# Varying a minibinder against Replication factor A protein 3

The target is Replication factor A protein 3 from Dothideomycetes.

Target sequence: MAEQTPRINASILEQFTHRTVRILGKVTQLRGEEATIDAGGQINVHLNREAHLTVNHAVELIGKVQADLSVRVLTSTDFGENIDFSLADAVVDATHRHSEIFYSKE

Starting binder sequence: QPSIFEVAAENAKSPIQLSDNILIAALLAPEFMSPKQAVKELKEFKKSVKKYSKKVRKALKKAFNVILEVFEKVGINKDVIKAVKEIIEELSQ

A model of the two together, with the target as the first chain:
């Protein structure tokens, strides 16, 4: 199987350039093939033709972090309207604080 | 009917995937369900934990301890926190 896709947010985004990651956040802007999500900060994303985001919905994106810190989306999953950003940020923090049970490598 | 936590556990192919699947189920459920529904899902899972091996129950216990830590820090509904504590106790036998 492929390597794990770490869960990140905006605060650690730059540590994962060129890597494929998971981001859970809220869609704040949608403009053509571009979108902005809030995941502990604003992240610019480049959509593919199959991505269908809805403003103000929770979304889990799998995508590749670009050198300019935008994210090229590979897949998206819409989780609807009820989002708590403090919970989403706590998930990211907890997975990295307890990396021995959430990731296979340091 | 299996709980969302049982589905998450059954889909896991490794201890790490188990921890991730359980974490996500536990953390997204309060976002998309009422606290009453989330408690129901947790109580249903509690009923089923004895079917898992000792190794799997140990991994589940580690995952739920992290969930409890996060829920207490964020201030999640107290009934949900209590249900998580009950699962941890059941996993401890």
């Amino acid at each position: 199987m492929a390597e794990q896709t770490p869960r990140i947010n905006a605060s650690i985004l730059e540590q994962f350039t060129h890597r494929t990651v998971r981001i859970l956040g809220k869609v704040t802007q949608l403009r053509g093939e571009e979108a902005t999500i809030d995941a502990g900060g604003q992240i610019n994303v480049h959509l593919n033709r199959e991505a269908h985001l809805t403003v103000n919905h929770a979304v889990e994106l799998i995508g590749k972090v670009q050198a300019d810190l935008s994210v090229r989306v590979l897949t998206s999953t819409d989780f609807g309207e009820n989002i708590d950003f403090s919970l989403a940020d706590a998930v990211v923090d907890a997975t990295h604080r307890h990396s021995e049970i959430f990731y296979s490598k340091e | 009917q299996p709980s969302i936590f049982e589905v998450a556990a059954e889909n896991a192919k490794s201890p790490i995937q188990l921890s991730d699947n359980i974490l996500i189920a536990a953390l997204l459920a309060p976002e998309f369900m009422s606290p009453k529904q989330a408690v129901k899902e947790l109580k249903e899972f509690k009923k089923s934990v004895k079917k898992y091996s000792k190794k799997v129950r140990k991994a589940l216990k580690k995952a739920f301890n992290v969930i409890l830590e996060v829920f207490e820090k964020v201030g999640i509904n107290k009934d949900v926190i209590k249900a998580v504590k009950e699962i941890i106790e059941e996993l401890s036998q």

All structures here are computed rather than measured, so every effect on binding is a prediction.

## Step 1: L23E, L27M and A63I

On the binder's second helix, L23 rests against the target's V91 and F102, and L27 against its L87 and V91. A63, on the fourth helix, grazes target I101. After L23E, L27M and A63I, the binder is predicted to bind more loosely.

The variant cannot be placed reliably on the target. Burying glutamate's charge among hydrophobic side chains may be costly, though the three changes cannot be separated. The start remains the working design.

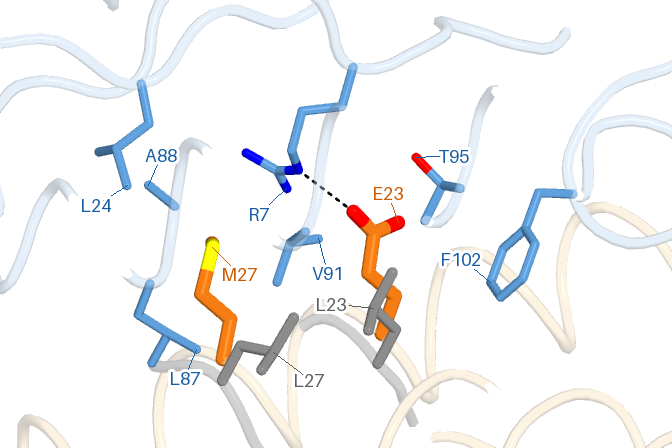
L23E and L27M near target L87, V91 and F102, with old side chains in gray, new ones in orange and target residues in blue. Dashes in these pictures mark polar contacts in a single prediction; a bond that most other predictions lack is treated as absent in the text.

## Step 2: S19L, L27I and F32Y

Along the second helix, S19 hydrogen-bonds to the backbone of target I101, L27 meets target L87 and V91, and F32 brushes target F79. With S19L, L27I and F32Y, predicted binding goes down.

The new contacts are uncertain. Leucine lacks serine's hydroxyl, so a lost hydrogen bond is one possible cause.

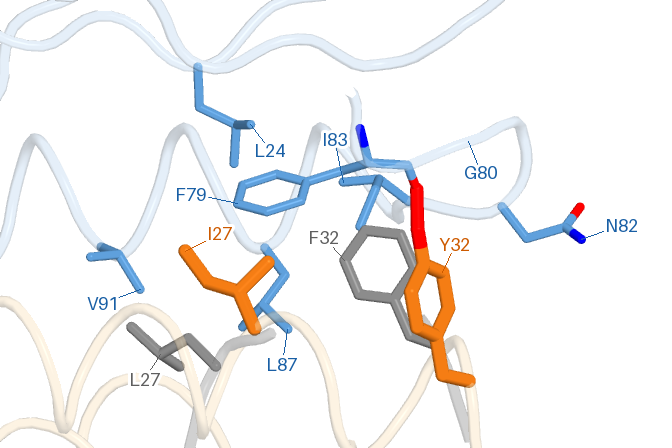
L27I and F32Y beside target F79, I83, L87 and V91.

## Step 3: I16W, I24T and E69P

On the second helix, I16 touches target Q4, F102 and S104, and I24 leans on target R7. On the fourth, E69 forms a salt bridge with target R97 and a hydrogen bond with H98. Placing I16W, I24T and E69P within the binding region is predicted to disfavor binding.

No dependable bound arrangement emerges. Proline cannot keep glutamate's polar links and may distort the helix, although the other changes could contribute.

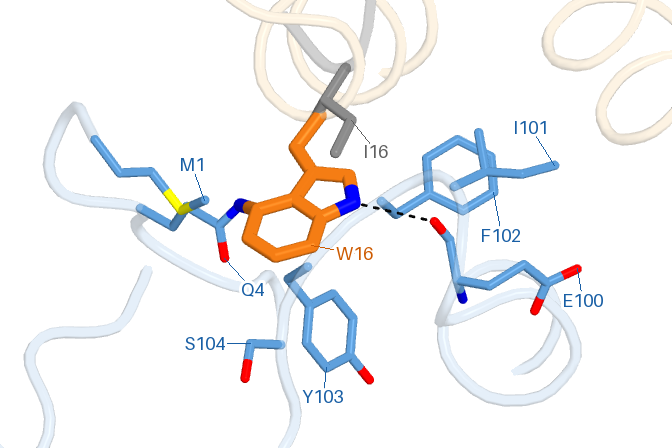
I16W among target Q4, I101, F102 and S104.

## Step 4: I16V and I24L

I16V shortens the isoleucine beside target Q4, F102 and S104, while I24L reshapes the one against target R7. According to the prediction, the pair makes the binder about as good as before at holding the target.

Both swaps preserve hydrophobic character, which may explain the tie, but the variant's placement is too uncertain to tell. Neither is kept.

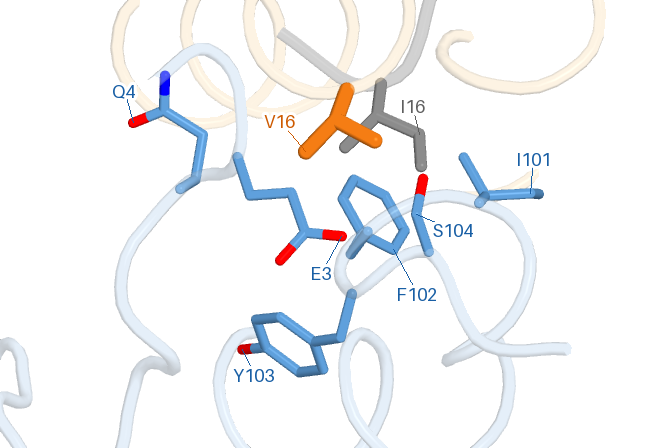
I16V near target Q4, F102 and S104.

## Step 5: I16L

I16L alone alters the binder residue facing target Q4, F102 and S104. After this change, the binder is predicted to bind tighter.

L16 retains target Q4 and F102 and also reaches I101 and Y103. Leucine branches farther from the backbone than isoleucine, which probably suits both the helix and this largely hydrophobic patch. I16L enters the working design.

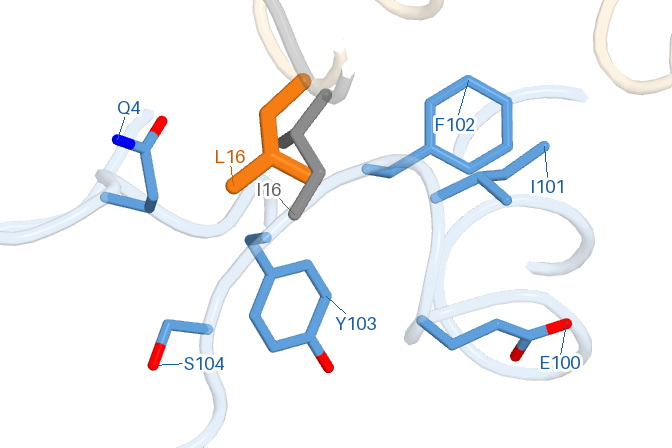
I16L with target Q4, I101, F102 and Y103.

## Step 6: I24D and E31N

Binder I24 lies against target R7. Farther along the helix, E31 meets the target loop of N82, I83 and D84, close to D84's negative charge. With I24D and E31N, predicted binding goes up sharply.

D24 forms salt bridges with target R7 and R22, despite the nearby acidic E60. N31 hydrogen-bonds to the backbone of target D84 without bringing a like charge. Elsewhere, binder D20 gains a backbone hydrogen bond to target R7, and binder P30 meets target L87. Better charge matching at either changed position could explain the gain, and both changes carry forward.

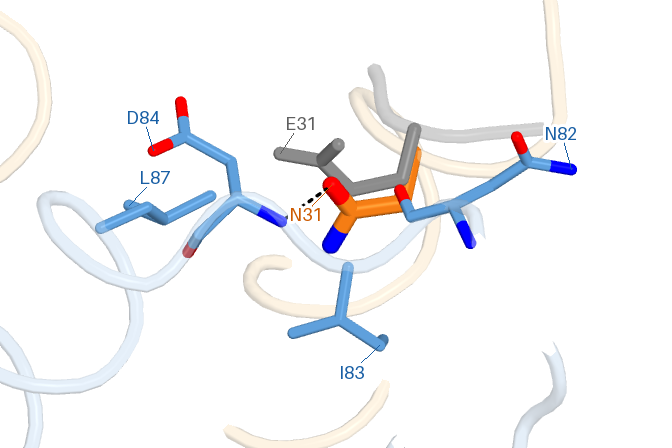
E31N beside target N82, I83 and D84.

## Step 7: D24P

D24P replaces the aspartate that bridges target R7 and R22. This change within the binding region is expected to strongly disfavor binding.

P24 still touches R7, but the salt bridges vanish, as do contacts from binder L27 to target A88 and binder N31 to target N82. Losses that far along suggest that proline disturbs the helix.

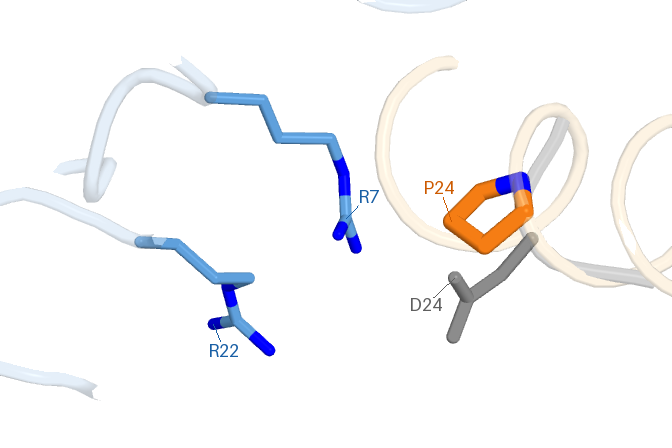
D24P facing target R7 and R22.

## Step 8: D24G

D24G removes the side chain that pairs with target R7 and R22 altogether. According to the prediction, it makes the binder no clearly better or worse at holding the target.

G24 only skims R7, and binder D20 loses its backbone hydrogen bond to R7 and its salt bridge to R22. D24's bridges therefore look dispensable, hinting that E31N mattered in step 6 and that proline's problem was its backbone. The working design keeps D24.

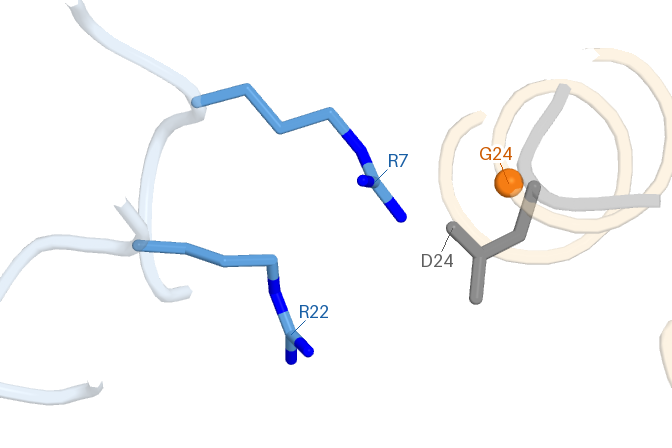
D24G next to target R7 and R22.

## Step 9: D24W

D24W puts a large aromatic ring in place of the same aspartate beside target R7 and R22. After this change, the binder is predicted to bind more loosely.

W24 spreads across target R7, L24, E60 and F79, while binder D20 trades its backbone hydrogen bond to R7 for a hydrogen bond to target Q4. More contact need not help: the ring may crowd charged groups that prefer water.

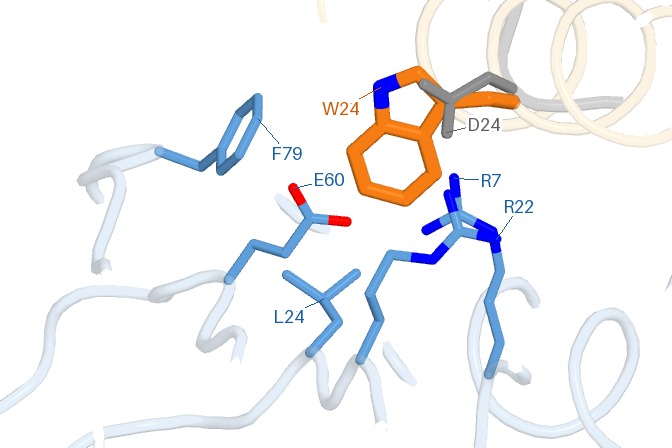
D24W with target R7, R22, L24, E60 and F79.

## Step 10: L16Q and V66N

Binder L16 sits against target Q4 and the stretch from I101 to S104. V66, on the fourth helix, covers target H98 and F102. With L16Q and V66N, predicted binding goes down steeply.

The variant has no trustworthy docked position. Both changes bring polar amides toward F102, plausibly stripping that ring of hydrophobic cover.

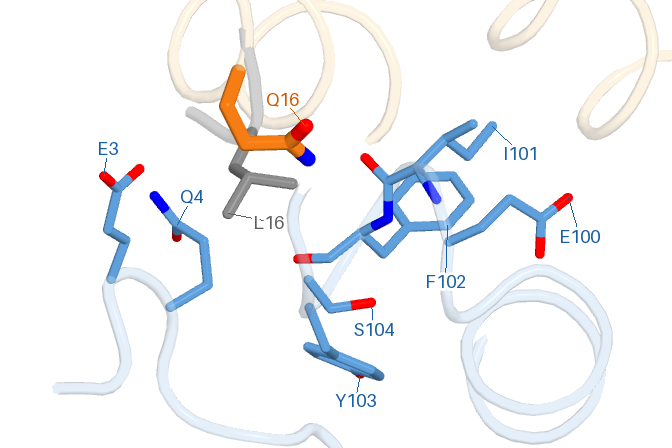
L16Q, overlaid on the earlier design's pose, near target Q4, I101, F102 and Y103.

## Step 11: F32Y, K62D and V70L

Binder F32 contacts target F79 and I83. On the fourth helix, K62 lies along target I101 and V70 against target A90. Together, F32Y, K62D and V70L are predicted to disfavor binding heavily.

L70 reaches target A90, V91 and A94, and D62 still meets I101. However, Y32 hardly engages F79 or I83, and binder L16, L27 and N31 each lose a contact. Added bulk may shift the second helix, but no single change can be blamed.

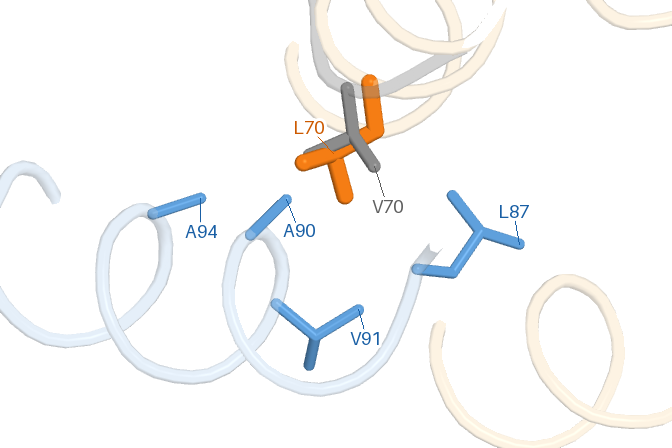
V70L beside target A90, V91 and A94.

## Step 12: L23T, D24G and L27F

Binder L23 touches target V91 and F102, D24 pairs with target R7 and R22, and L27 meets target L87, A88 and V91. According to the prediction, combining L23T, D24G and L27F makes the binder better at holding the target.

T23 and G24 make only glancing contact, while F27 nestles among target L24, I83, L87 and A88. Binder V66 and V70 gain target A94 and V91, respectively. Since D24G alone was neutral, the benefit may come from the ring filling a hydrophobic hollow, with smaller neighbors allowing a closer fit. All three join the working design.

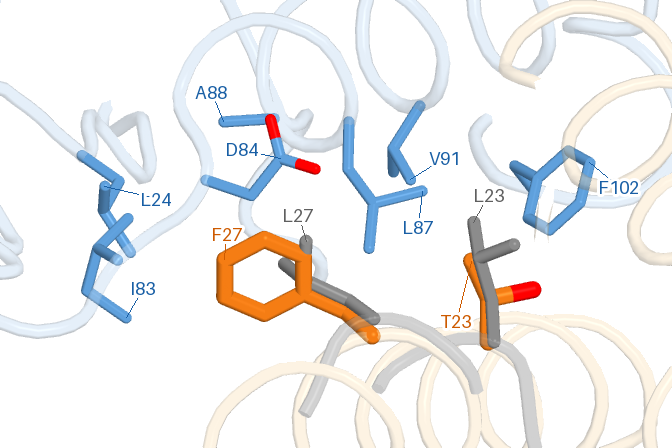
L27F and L23T among target L24, I83, L87, A88, V91 and F102.

## Step 13: D20W

D20, on the second helix, holds target R7 through a salt bridge and a backbone hydrogen bond. After D20W, the binder is expected to bind more loosely.

W20 touches target P6, R7, T95, F102 and Y103, and hydrogen-bonds to the F102 backbone. That apparently fails to repay the lost charge pairing and the contacts that binder L16, L28 and V66 give up.

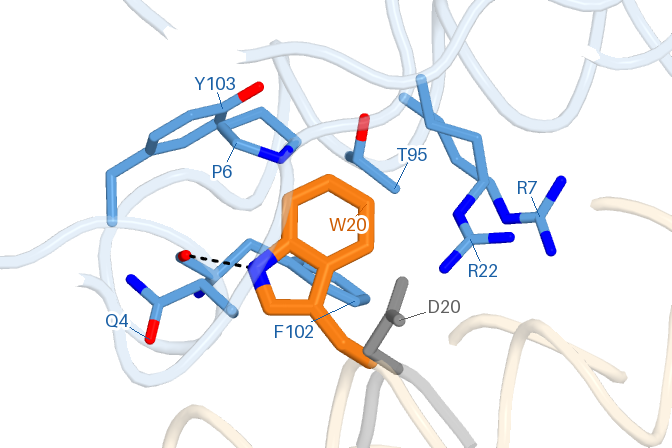
D20W near target P6, R7, T95, F102 and Y103.

## Step 14: T23S and E69Y

Binder T23 lightly brushes target V91, T95 and F102, while E69 bonds with target R97 and H98. With T23S and E69Y, computed binding goes down markedly.

S23 settles against F102, but Y69 finds no lasting partner. Losing glutamate's salt bridge and hydrogen bond seems the likelier cause, though neither change is tested alone.

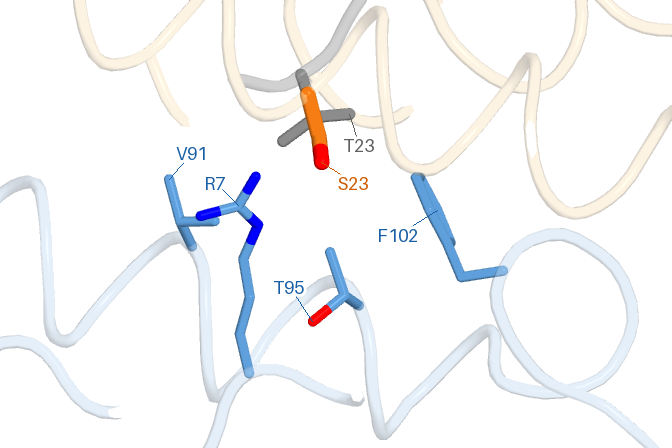
T23S facing target V91, T95 and F102.

## Step 15: L16F, D20L and F27H

Binder L16 touches target Q4 and I101 through Y103, D20 holds target R7, and F27 sits among target L24, I83, L87 and A88. Introducing L16F, D20L and F27H is predicted to greatly disfavor binding.

F16 exchanges target Q4 for S104, L20 leaves R7 for F102 and Y103, and H27 meets only L87 and V91. The missing salt bridge and a more polar ring at position 27 may both hurt.

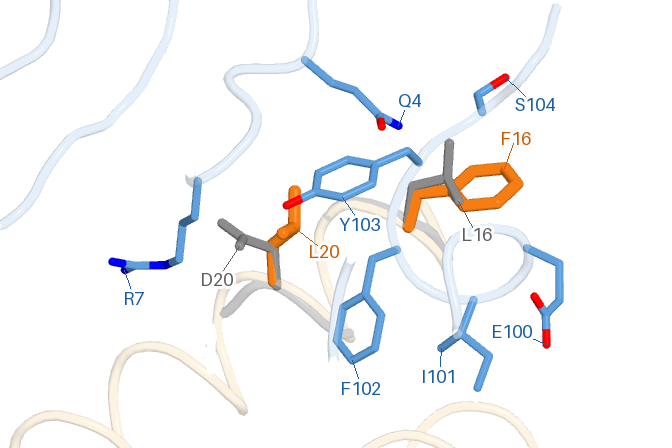
L16F and D20L near target Q4, R7, F102 and Y103.

## Step 16: D20T and V70K

Binder D20 pairs with target R7, and V70 rests on target A90 and V91. According to the prediction, D20T with V70K makes the binder much worse at holding the target.

The bound geometry is unresolved, but threonine cannot form a salt bridge, and lysine would probably push a charge into a hydrophobic spot. Neither change is kept.

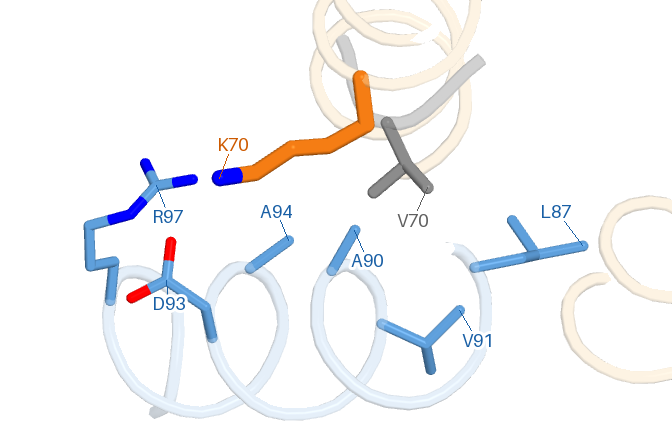
V70K, overlaid on the earlier design's pose, beside target A90, V91, D93 and A94.

## The final design

The best design overall comes from step 12. It differs from the start by I16L, L23T, I24G, L27F and E31N, and is predicted to bind far better, through a confidently modelled interface.

Final binder sequence: QPSIFEVAAENAKSPLQLSDNITGAAFLAPNFMSPKQAVKELKEFKKSVKKYSKKVRKALKKAFNVILEVFEKVGINKDVIKAVKEIIEELSQ

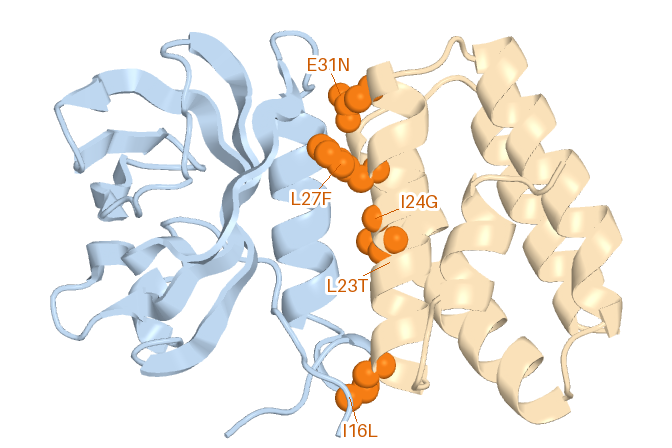
The final complex, with the target in pale blue, the binder in pale orange and side chains that differ from the start as orange spheres.

## What this target wants from a binder

The predictions favor a hydrophobic center shared between two binder helices. On the second, leucine suits position 16 beside target F102, and phenylalanine suits position 27 beside target L87, at least alongside T23 and G24. F32 covers target F79 and I83. On the fourth, V66 and V70 supply compact nonpolar contacts.

Around that center, the favored designs keep matched polar partners: binder D20 with target R7, binder E69 with target R97 and H98, and binder S19 and a neutral N31 with the target's backbone. Binder position 24 accepts aspartate or glycine.

The predictions argue against proline at position 24 and tryptophan at 20 or 24. Less directly, since those changes came in groups, they also discourage polar side chains at 16, 27, 66 and 70, and giving up E69.